A phenylalanine on a loop of the target, alkyl hydroperoxide reductase from Elizabethkingia, marks one end of a long, largely hydrophobic helical surface. The starting 78-residue minibinder lays its second and third helices along that surface and extends a loop toward a neighbouring glycine-rich stretch. All structures and binding effects described here are computed, and nothing has been measured.

Target sequence: MYFPHFAGKTYDFIIFQGGQQRIVYQGTIPEDGKFTLSIPEENKPYKGMSRWLITGTKEGGGLDMFIPGRDFSVSCNEATPNNSNIIYANNDYNKELNNLHQKQESILSRYEVMNQALRVFSAEDKYYSFFKIEFQRQKEAYRDFQKKLNNRSDYISQFLQIVNITRGIGTELKESQGDKAESINSYIIHKLNWEYLYTSGHWNTIIDSWISIHIRVIKDLKRFVKDYKVIELKLKSEKLHYDFSERIKQNLTTDNKQDYLKELKIN

Starting binder: DSDDDDENEFDRWLEKQLEKYDDRFYDYNFFGKRKGKYERYREAFKEIVEDMPAEEKEDMLKLFKKFIERLKELEKKQ

Here is the predicted structure of the unmutated complex.
Amino acid sequence: MYFPHFAGKTYDFIIFQGGQQRIVYQGTIPEDGKFTLSIPEENKPYKGMSRWLITGTKEGGGLDMFIPGRDFSVSCNEATPNNSNIIYANNDYNKELNNLHQKQESILSRYEVMNQALRVFSAEDKYYSFFKIEFQRQKEAYRDFQKKLNNRSDYISQFLQIVNITRGIGTELKESQGDKAESINSYIIHKLNWEYLYTSGHWNTIIDSWISIHIRVIKDLKRFVKDYKVIELKLKSEKLHYDFSERIKQNLTTDNKQDYLKELKIN
Amino acid sequence: DSDDDDENEFDRWLEKQLEKYDDRFYDYNFFGKRKGKYERYREAFKEIVEDMPAEEKEDMLKLFKKFIERLKELEKKQ
Repeated sequence: MYFPHFAGKTYDFIIFQGGQQRIVYQGTIPEDGKFTLSIPEENKPYKGMSRWLITGTKEGGGLDMFIPGRDFSVSCNEATPNNSNIIYANNDYNKELNNLHQKQESILSRYEVMNQALRVFSAEDKYYSFFKIEFQRQKEAYRDFQKKLNNRSDYISQFLQIVNITRGIGTELKESQGDKAESINSYIIHKLNWEYLYTSGHWNTIIDSWISIHIRVIKDLKRFVKDYKVIELKLKSEKLHYDFSERIKQNLTTDNKQDYLKELKIN
Repeated sequence: DSDDDDENEFDRWLEKQLEKYDDRFYDYNFFGKRKGKYERYREAFKEIVEDMPAEEKEDMLKLFKKFIERLKELEKKQ
């Protein structure tokens, strides 16, 4: 790490293991701005997201970084870091993640602004038909972007989808709650890599969202049990099974869903 | 008149509107303030109209102010 404009600032270095955010190092940026972050030996090799968080200031700041299971460096020689002046060496994944994120956000922002324009203007307004055409164009652009993303099975492609789910967005832009729920549920049970999710920092949020989709939107207990079993077959370790089942039980208990809890105990 | 002067006045007006609304938007770096909802709308709107003939582009940029005003009226009814 090389952040000379942040010398003297304190920081936390965080990794993610299921629902836990683990501070694995805390330090102060030296006068020369050069320092090394290490993952504990028991967590090596680590493949997942991390957070470098500047602490003890009102301004805050930091980085979410994909760690590919090997050493890399990151630097910023500017007082105001941004996506163009933060430089990664021996880690092309973070640059690719940022590029894919920016491309998707451009599409989503255009979709959103056109969606709102169609709400605040009417067919009598001069540009209403232009807004309709552009709205549909952005839906198609998202679909095309998603097709390319879904042809991949790597960590960063999965992480983008995980983040989208936390925002209520599936692999297609849908307007109805039911259509969104079906799209997101299908991805979670069929496409999601649960091992990648485990180190993403979104374990709890994805499971909470999945339960909410089933108990508030789908509302079909037989389907819930079926979908739960599909996920269970994808959990390759006792740790994942335990953390998944415990988070599910917590959600269903909190929402007083005893019938759902009972059906899971039959397995 | 300079295009820069017109754009700066529009940007100042937009900044006042954005200060009233907080919009959470995920970024992989979080140095400085996050862009608000209406700043993102402004940027998206400018991208959409960038390739329009200058006449239509000017009309659309003026329309963006009306868009923000109407959107705020709808949100007050919520």

Each step makes a few swaps in the current lead, the best design so far, and is compared with it.

## Step 1: positions 44 and 66

A44L enlarges a helix 2 alanine lying against the target's Ser109, Arg110 and Val113, while K66R replaces a helix 3 lysine resting on target Phe121. The pair underperforms in silico and is dropped.

Arg66 keeps Phe121 and adds a salt bridge to target Asp125, but Leu44 touches only Ser109. Nearby, the binder's Phe45 loses target Met114. The leucine may be too bulky for helix 2 to sit close.

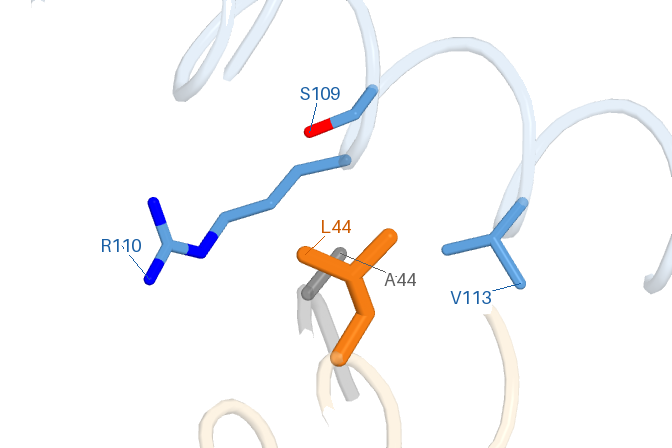
A44L beside target Ser109, Arg110 and Val113, with the old side chain gray, the new one orange and target residues blue. In every panel, a dashed line is a polar contact in that particular model; only those that persist from model to model count as bonds in the text.

## Step 2: positions 41, 45 and 74

Y41I removes a helix 2 tyrosine that hydrogen-bonds to target Glu112 and covers Val113 and Gln116. F45Q replaces the ring on target Met114, and L74V shortens a leucine against target Arg119 and Val120. Predicted binding is much weaker, so the starting design stays.

Ile41 retains only Val113, while Gln45 and Val74 hardly reach the target. All three swaps give up nonpolar contact, which probably explains the loss, though their shares cannot be separated.

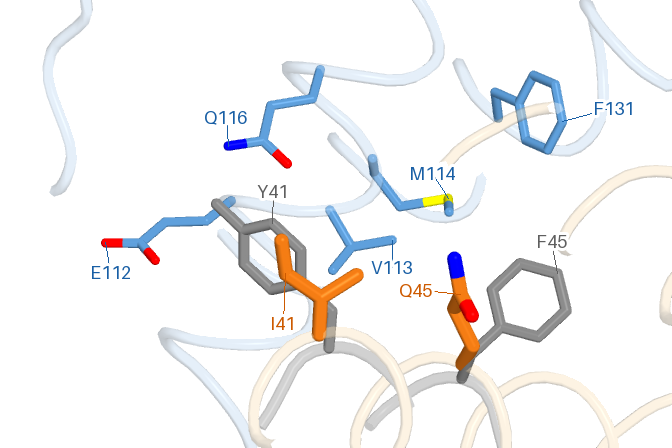
Y41I and F45Q with target Glu112, Val113, Met114, Gln116 and Phe131.

## Step 3: positions 27 and 60

D27Y changes a loop aspartate that grazes target His101. M60L changes a helix 3 methionine nestled among the target's Tyr127, Phe130 and Phe131. Together they are predicted to be harmless, but bring no gain and are not kept.

Tyr27 lies against His101, and Leu60 meets the same aromatic rings as methionine did, so leucine seems an adequate substitute. Lost contacts farther along helix 3 may offset anything the tyrosine adds.

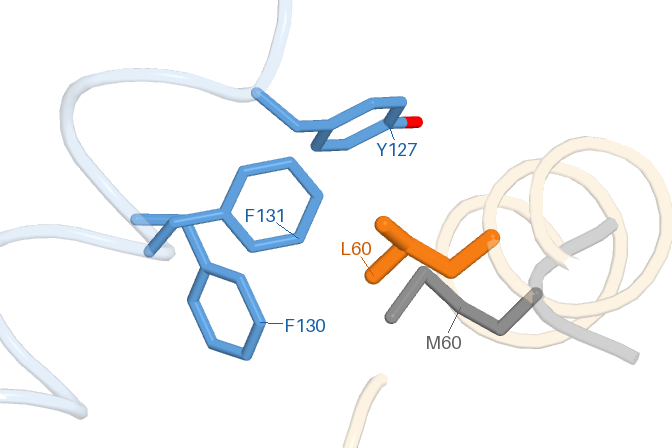
M60L among target Tyr127, Phe130 and Phe131.

## Step 4: positions 44, 59 and 60

A44G strips the methyl group facing target Ser109, Arg110 and Val113. D59E lengthens an aspartate that pairs with target Lys126 and hydrogen-bonds to Tyr127, and M60L again replaces the methionine in the aromatic cluster. Predicted binding is essentially unchanged, as is the current lead.

Gly44 only brushes the target, Glu59 reproduces the aspartate's interactions, and Leu60 holds Tyr127 and Phe131. The binder's Arg40 gains salt bridges to target Glu105 and Glu112, perhaps compensating for thinner packing.

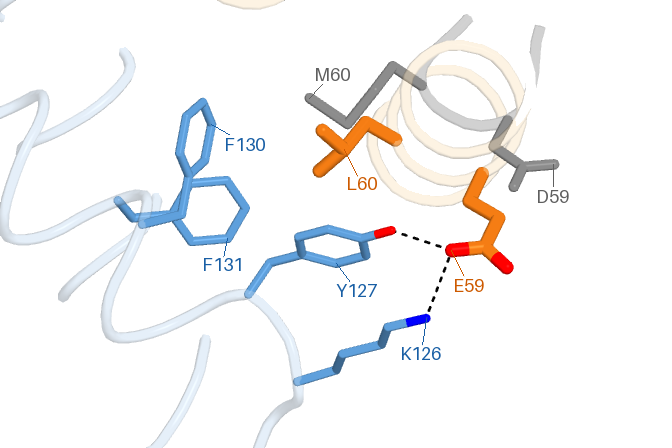
M60L and D59E with target Lys126, Tyr127, Phe130 and Phe131.

## Step 5: positions 59 and 67

D59E again extends the acid facing target Lys126 and Tyr127. It comes with F67L, which replaces a helix 3 ring set among the target's Val113, Gln116, Ala117, Val120 and Phe121. This design outperforms the start in silico and becomes the current lead, carrying both swaps forward.

Glu59 preserves the old contacts, and Leu67 keeps all but Val113. Since D59E was part of a neutral set in step 4, the leucine is the likelier contributor, although it is not isolated. It may fit more comfortably than a rigid ring. Elsewhere, binder Trp13 and Phe25 gain contact with target Ser212 and His202, respectively.

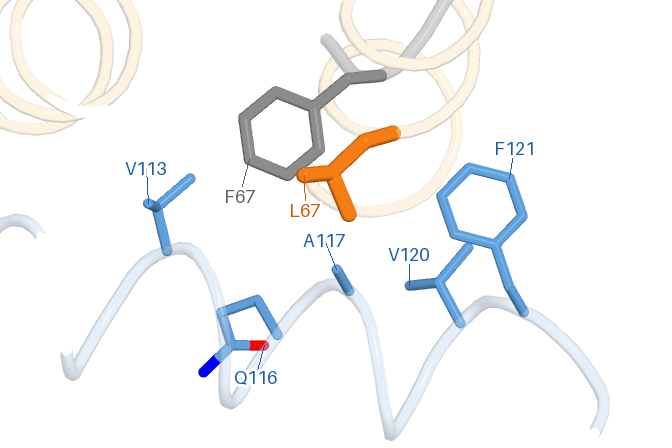
F67L with target Val113, Gln116, Ala117, Val120 and Phe121.

## Step 6: positions 21, 27 and 30

Y21N removes a loop tyrosine hydrogen-bonded to target Thr205, and D27Y replaces the aspartate near target His101. F30R puts a charge in place of a ring lying on the target's Arg51, Leu53 and Gly61 to Leu63. The combination is expected to enhance affinity, and all three swaps enter the current lead.

Asn21 has no lasting target contact. Arg30 keeps the backbone hydrogen bond to target Gly62 and forms a salt bridge with target Asp64, despite the like charge of Arg51 close by. Tyr27 now bonds to Asp64 through its backbone, and binder residues 9 to 11 gain backbone hydrogen bonds to target Gln177. The benefit plausibly comes from this broader rearrangement, with no single swap shown to cause it.

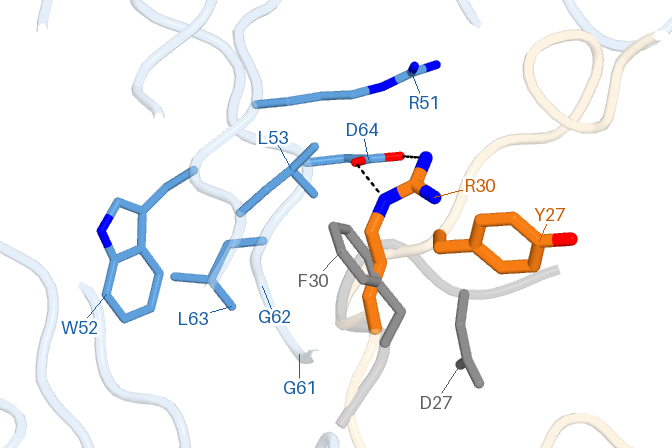
F30R and D27Y with target Arg51, Trp52, Leu53 and Gly61 to Asp64.

## Step 7: positions 1, 24 and 60

D1M alters the binder's free-lying first residue. R24L replaces a loop arginine that hydrogen-bonds to target Thr166 and rests on Thr205, and M60L revisits the methionine on target Tyr127, Phe130 and Phe131. The result is level by the score and is not adopted.

Met1 stays clear of the target, and Leu60 maintains the aromatic contacts. Leu24 keeps the backbone bond to Thr166 and the packing on Thr205, suggesting that the arginine's charge is dispensable.

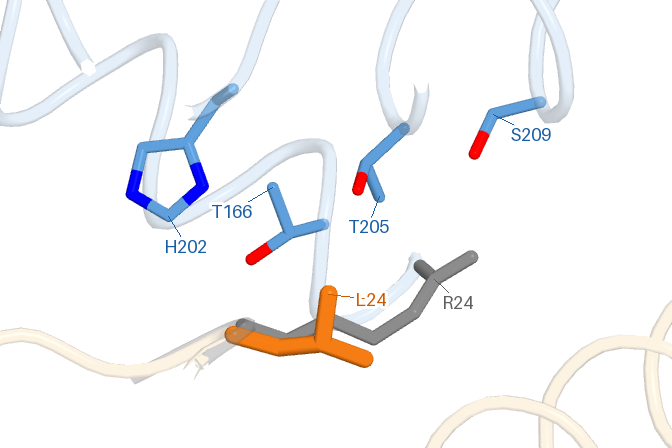
R24L with target Thr166, His202, Thr205 and Ser209.

## Step 8: positions 11, 27 and 71

D11E lengthens a helix 1 acid that bonds to target Gln177 and Lys180. Y27W enlarges the residue whose backbone holds target Asp64, and L71K charges a helix 3 leucine lying on target Gln116 and Val120. These swaps are predicted to be harmful and are set aside.

Trp27 keeps the backbone bonds. Glu11 retains the Lys180 salt bridge but loses Gln177, while Lys71 hydrogen-bonds to Gln116 and leaves Val120. Either loss could matter, and a charged amine is a poor partner for valine.

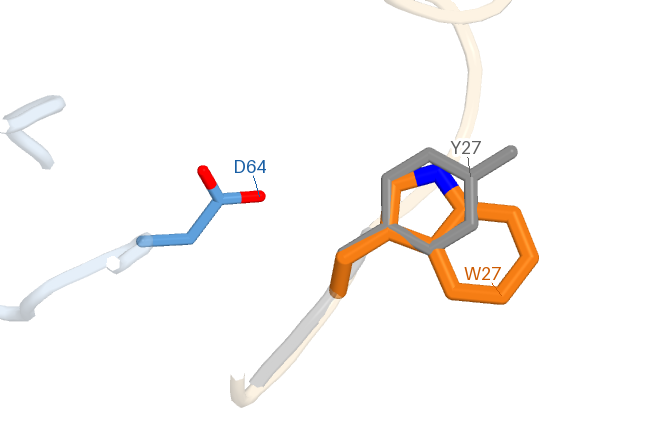
Y27W beside target Asp64.

## Step 9: positions 9 and 71

E9Q neutralizes a helix 1 glutamate that has a salt bridge to target Arg216 and a backbone bond to Gln177. L71F puts a ring in place of the leucine on target Gln116 and Val120. The design is inferior by the score, and the current lead stands.

Gln9 scarcely meets Arg216, and neighbouring binder residues lose their hold on Gln177. Phe71, like the earlier lysine, touches Gln116 but not Val120. The missing charge pair is a plausible cost, and position 71 may need leucine's shape as well as its hydrophobicity.

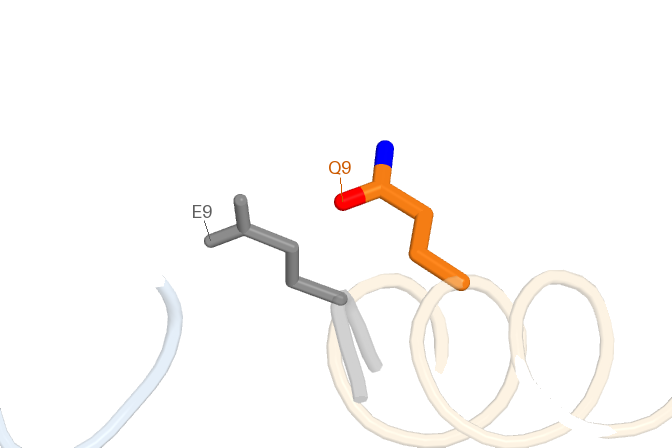
E9Q, with the old binder overlaid on the new pose and no target residue near enough to draw.

## Step 10: positions 30, 41 and 47

R30P replaces the arginine bonded to target Gly62 and Asp64, and Y41K the tyrosine over target Glu112, Val113 and Gln116. E47R reverses a helix 2 charge that engages target Ser106 and Arg110. Predicted affinity falls sharply, and none of the swaps is retained.

Proline has no backbone NH to donate. Pro30 loses both polar links and sits against target Leu63, Asn82, Asn83 and Ile86. Lys41 keeps Val113 and bonds to Gln116, while Arg47 barely reaches Arg110, probably repelled by it. Any of these changes could contribute.

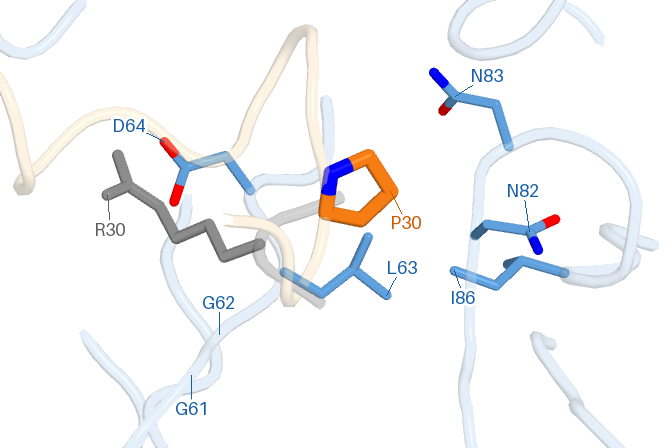
R30P with target Gly61 to Asp64, Asn82, Asn83 and Ile86.

## Step 11: positions 7, 9 and 67

E7D shortens a loop residue whose backbone bonds to target Gln177, and E9R reverses the charge paired with target Arg216. L67V trims the leucine among target Gln116, Ala117, Val120 and Phe121. The set is expected to reduce affinity and is discarded.

Val67 keeps the same partners, so its contacts explain little. Asp7 and Arg9 make only glancing contact, and binder Asp6 loses target Gln177 and Lys219. As in step 9, removing the acid at position 9 accompanies a loosened N-terminal segment, the likelier source of the decline.

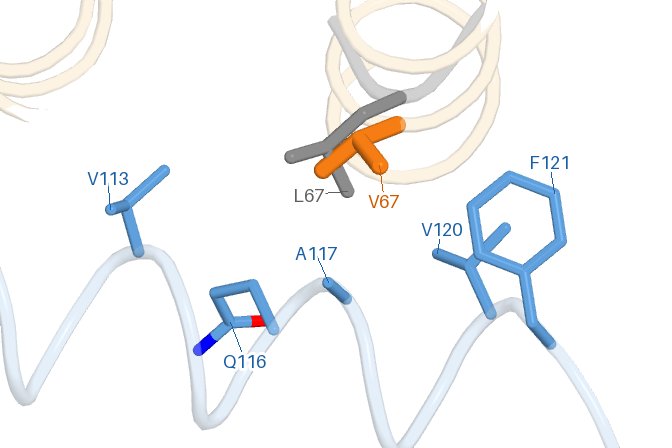
L67V with target Val113, Gln116, Ala117, Val120 and Phe121.

## Step 12: positions 10, 31 and 48

F10W enlarges a helix 1 ring on target Gln177, Ser212, Ile213 and Val217. F31Y adds a hydroxyl to a loop ring against target Phe6, Ile54, Gly61, Gly62 and Pro81. I48N makes a helix 2 residue polar where it meets target Arg110, Met114, Phe130 and Glu134. Predicted binding is weaker, leaving the current lead in place.

Trp10 reaches target Lys180, Ala181 and Ile184 but loses Ser212 and its backbone bond to Gln177. Tyr31 gives up Ile54, and Asn48 gains hydrogen bonds to Arg110 while leaving Phe130. The new contacts apparently fail to repay those lost.

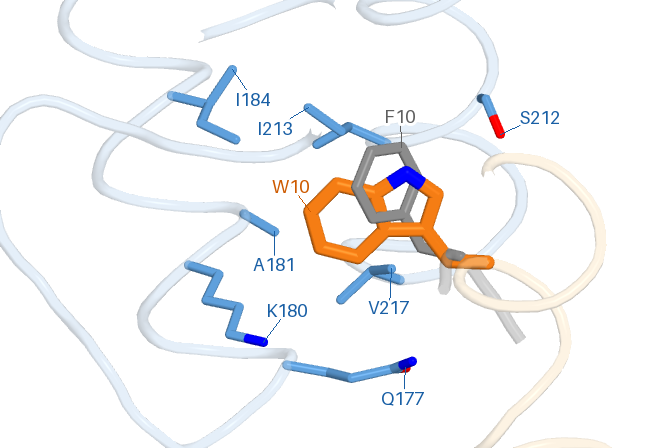
F10W with target Gln177, Lys180, Ala181, Ile184, Ser212, Ile213 and Val217.

## Step 13: positions 44, 48 and 67

A44R puts a long cation in place of the alanine on target Ser109 and Arg110. I48V shortens the isoleucine by target Met114 and Phe130, and L67Y enlarges the leucine by target Ala117 and Phe121. The design underperforms badly in silico and goes no further.

Val48 keeps its partners, as does Tyr67, which adds a hydrogen bond to the backbone of target Val113. Arg44 trades Arg110 for Val113, and binder Tyr41 and Phe45 lose target Gln116 and Met114, respectively. Crowding at positions 44 and 67, with repulsion from Arg110, may unseat the helices.

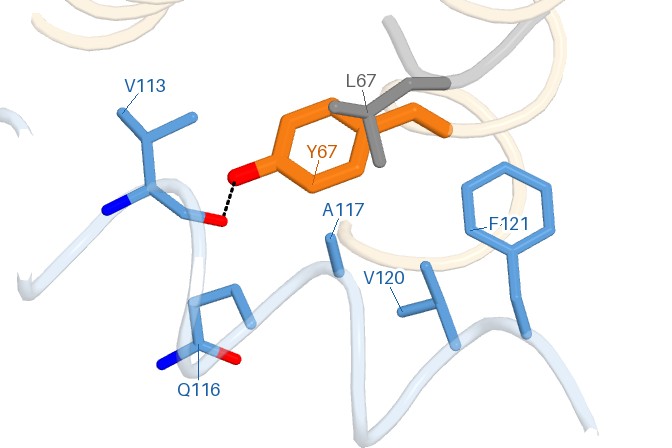
L67Y with target Val113, Gln116, Ala117, Val120 and Phe121.

## Step 14: positions 8 and 48

N8S changes a loop asparagine that skims target Gln177. I48V again trims the isoleucine on target Arg110, Met114, Phe130 and Glu134. Predicted binding barely moves, and the current lead is kept.

Ser8 makes no stable contact, while Val48 preserves the isoleucine's partners. This tolerance suggests that the large drop in step 13 stems mainly from A44R, L67Y or both.

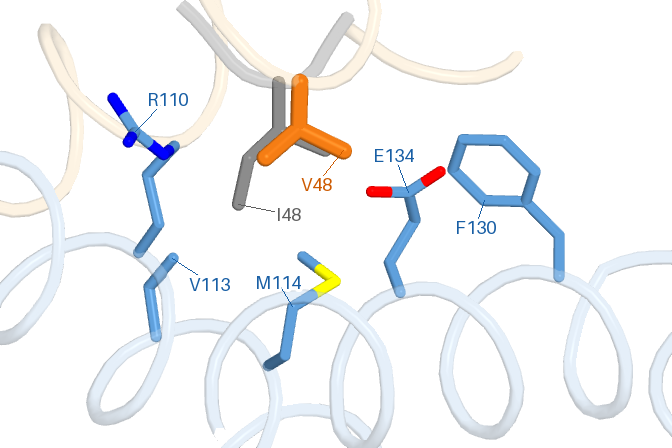
I48V with target Arg110, Val113, Met114, Phe130 and Glu134.

## Step 15: positions 28, 41 and 44

Y28Q removes a loop ring lying on target Asn83, Tyr88, Asn94 and Asn98. Y41R replaces the tyrosine over target Glu112, Val113 and Gln116, and A44K the alanine on target Ser109 and Arg110. The result is far inferior by the score and is rejected.

Gln28 hydrogen-bonds to Asn83 but loses Tyr88 and Asn94. Arg41 gains a salt bridge to Glu112 and a hydrogen bond to Gln116, and Lys44 keeps the alanine's partners. These polar gains probably cannot replace the broad surfaces of the rings, and Lys44 brings a like charge toward Arg110.

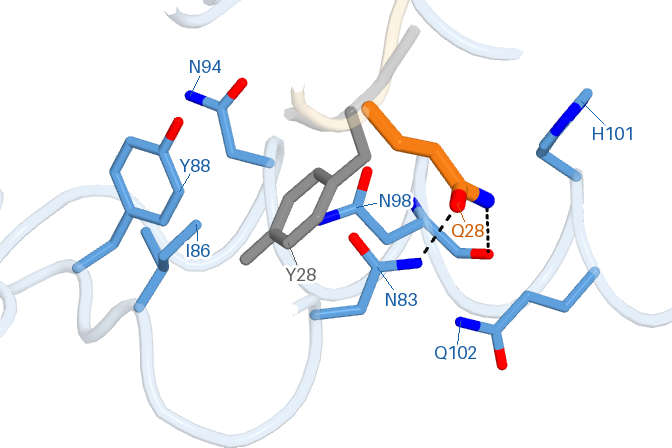
Y28Q with target Asn83, Ile86, Tyr88, Asn94, Asn98, His101 and Gln102.

## What this target wants

The best design overall comes from step 6 and carries Y21N, D27Y, F30R, D59E and F67L. It outperforms the start in silico, with a confidently predicted interface.

Final binder: DSDDDDENEFDRWLEKQLEKNDDRFYYYNRFGKRKGKYERYREAFKEIVEDMPAEEKEEMLKLFKKLIERLKELEKKQ

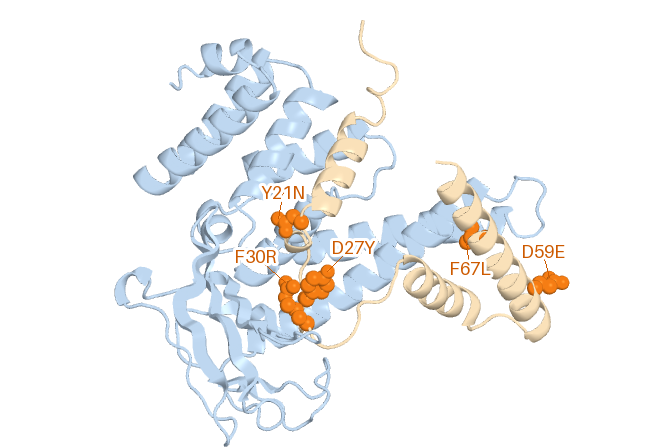
The final complex, with the target pale blue, the binder pale orange and the side chains that differ from the start as orange spheres.

Because swaps come in groups, these preferences are inferences. Along the target surface from Val113 to Phe131, the predictions favor close nonpolar packing from binder Tyr41, Phe45, isoleucine or valine at 48, methionine or leucine at 60, and leucines at 67 and 71. Position 44 does best small, as alanine or glycine. Acids at binder positions 47 and 59 complement target Arg110 and Lys126.

In the binder's loop, the predictions favor rings at 28 and 31, backbone hydrogen bonds to target Gly62 and Asp64, and Arg30 within reach of Asp64. Near the N-terminus, they favor Glu9 and Asp11 opposite target Arg216 and Lys180, with Phe10 on target Ile213 and Val217.

The predictions argue against replacing Tyr41, bulk at 44, proline at 30, and cations facing target Arg110 or Arg216. New hydrogen bonds and salt bridges are not expected to be worth much when they cost well-fitted packing.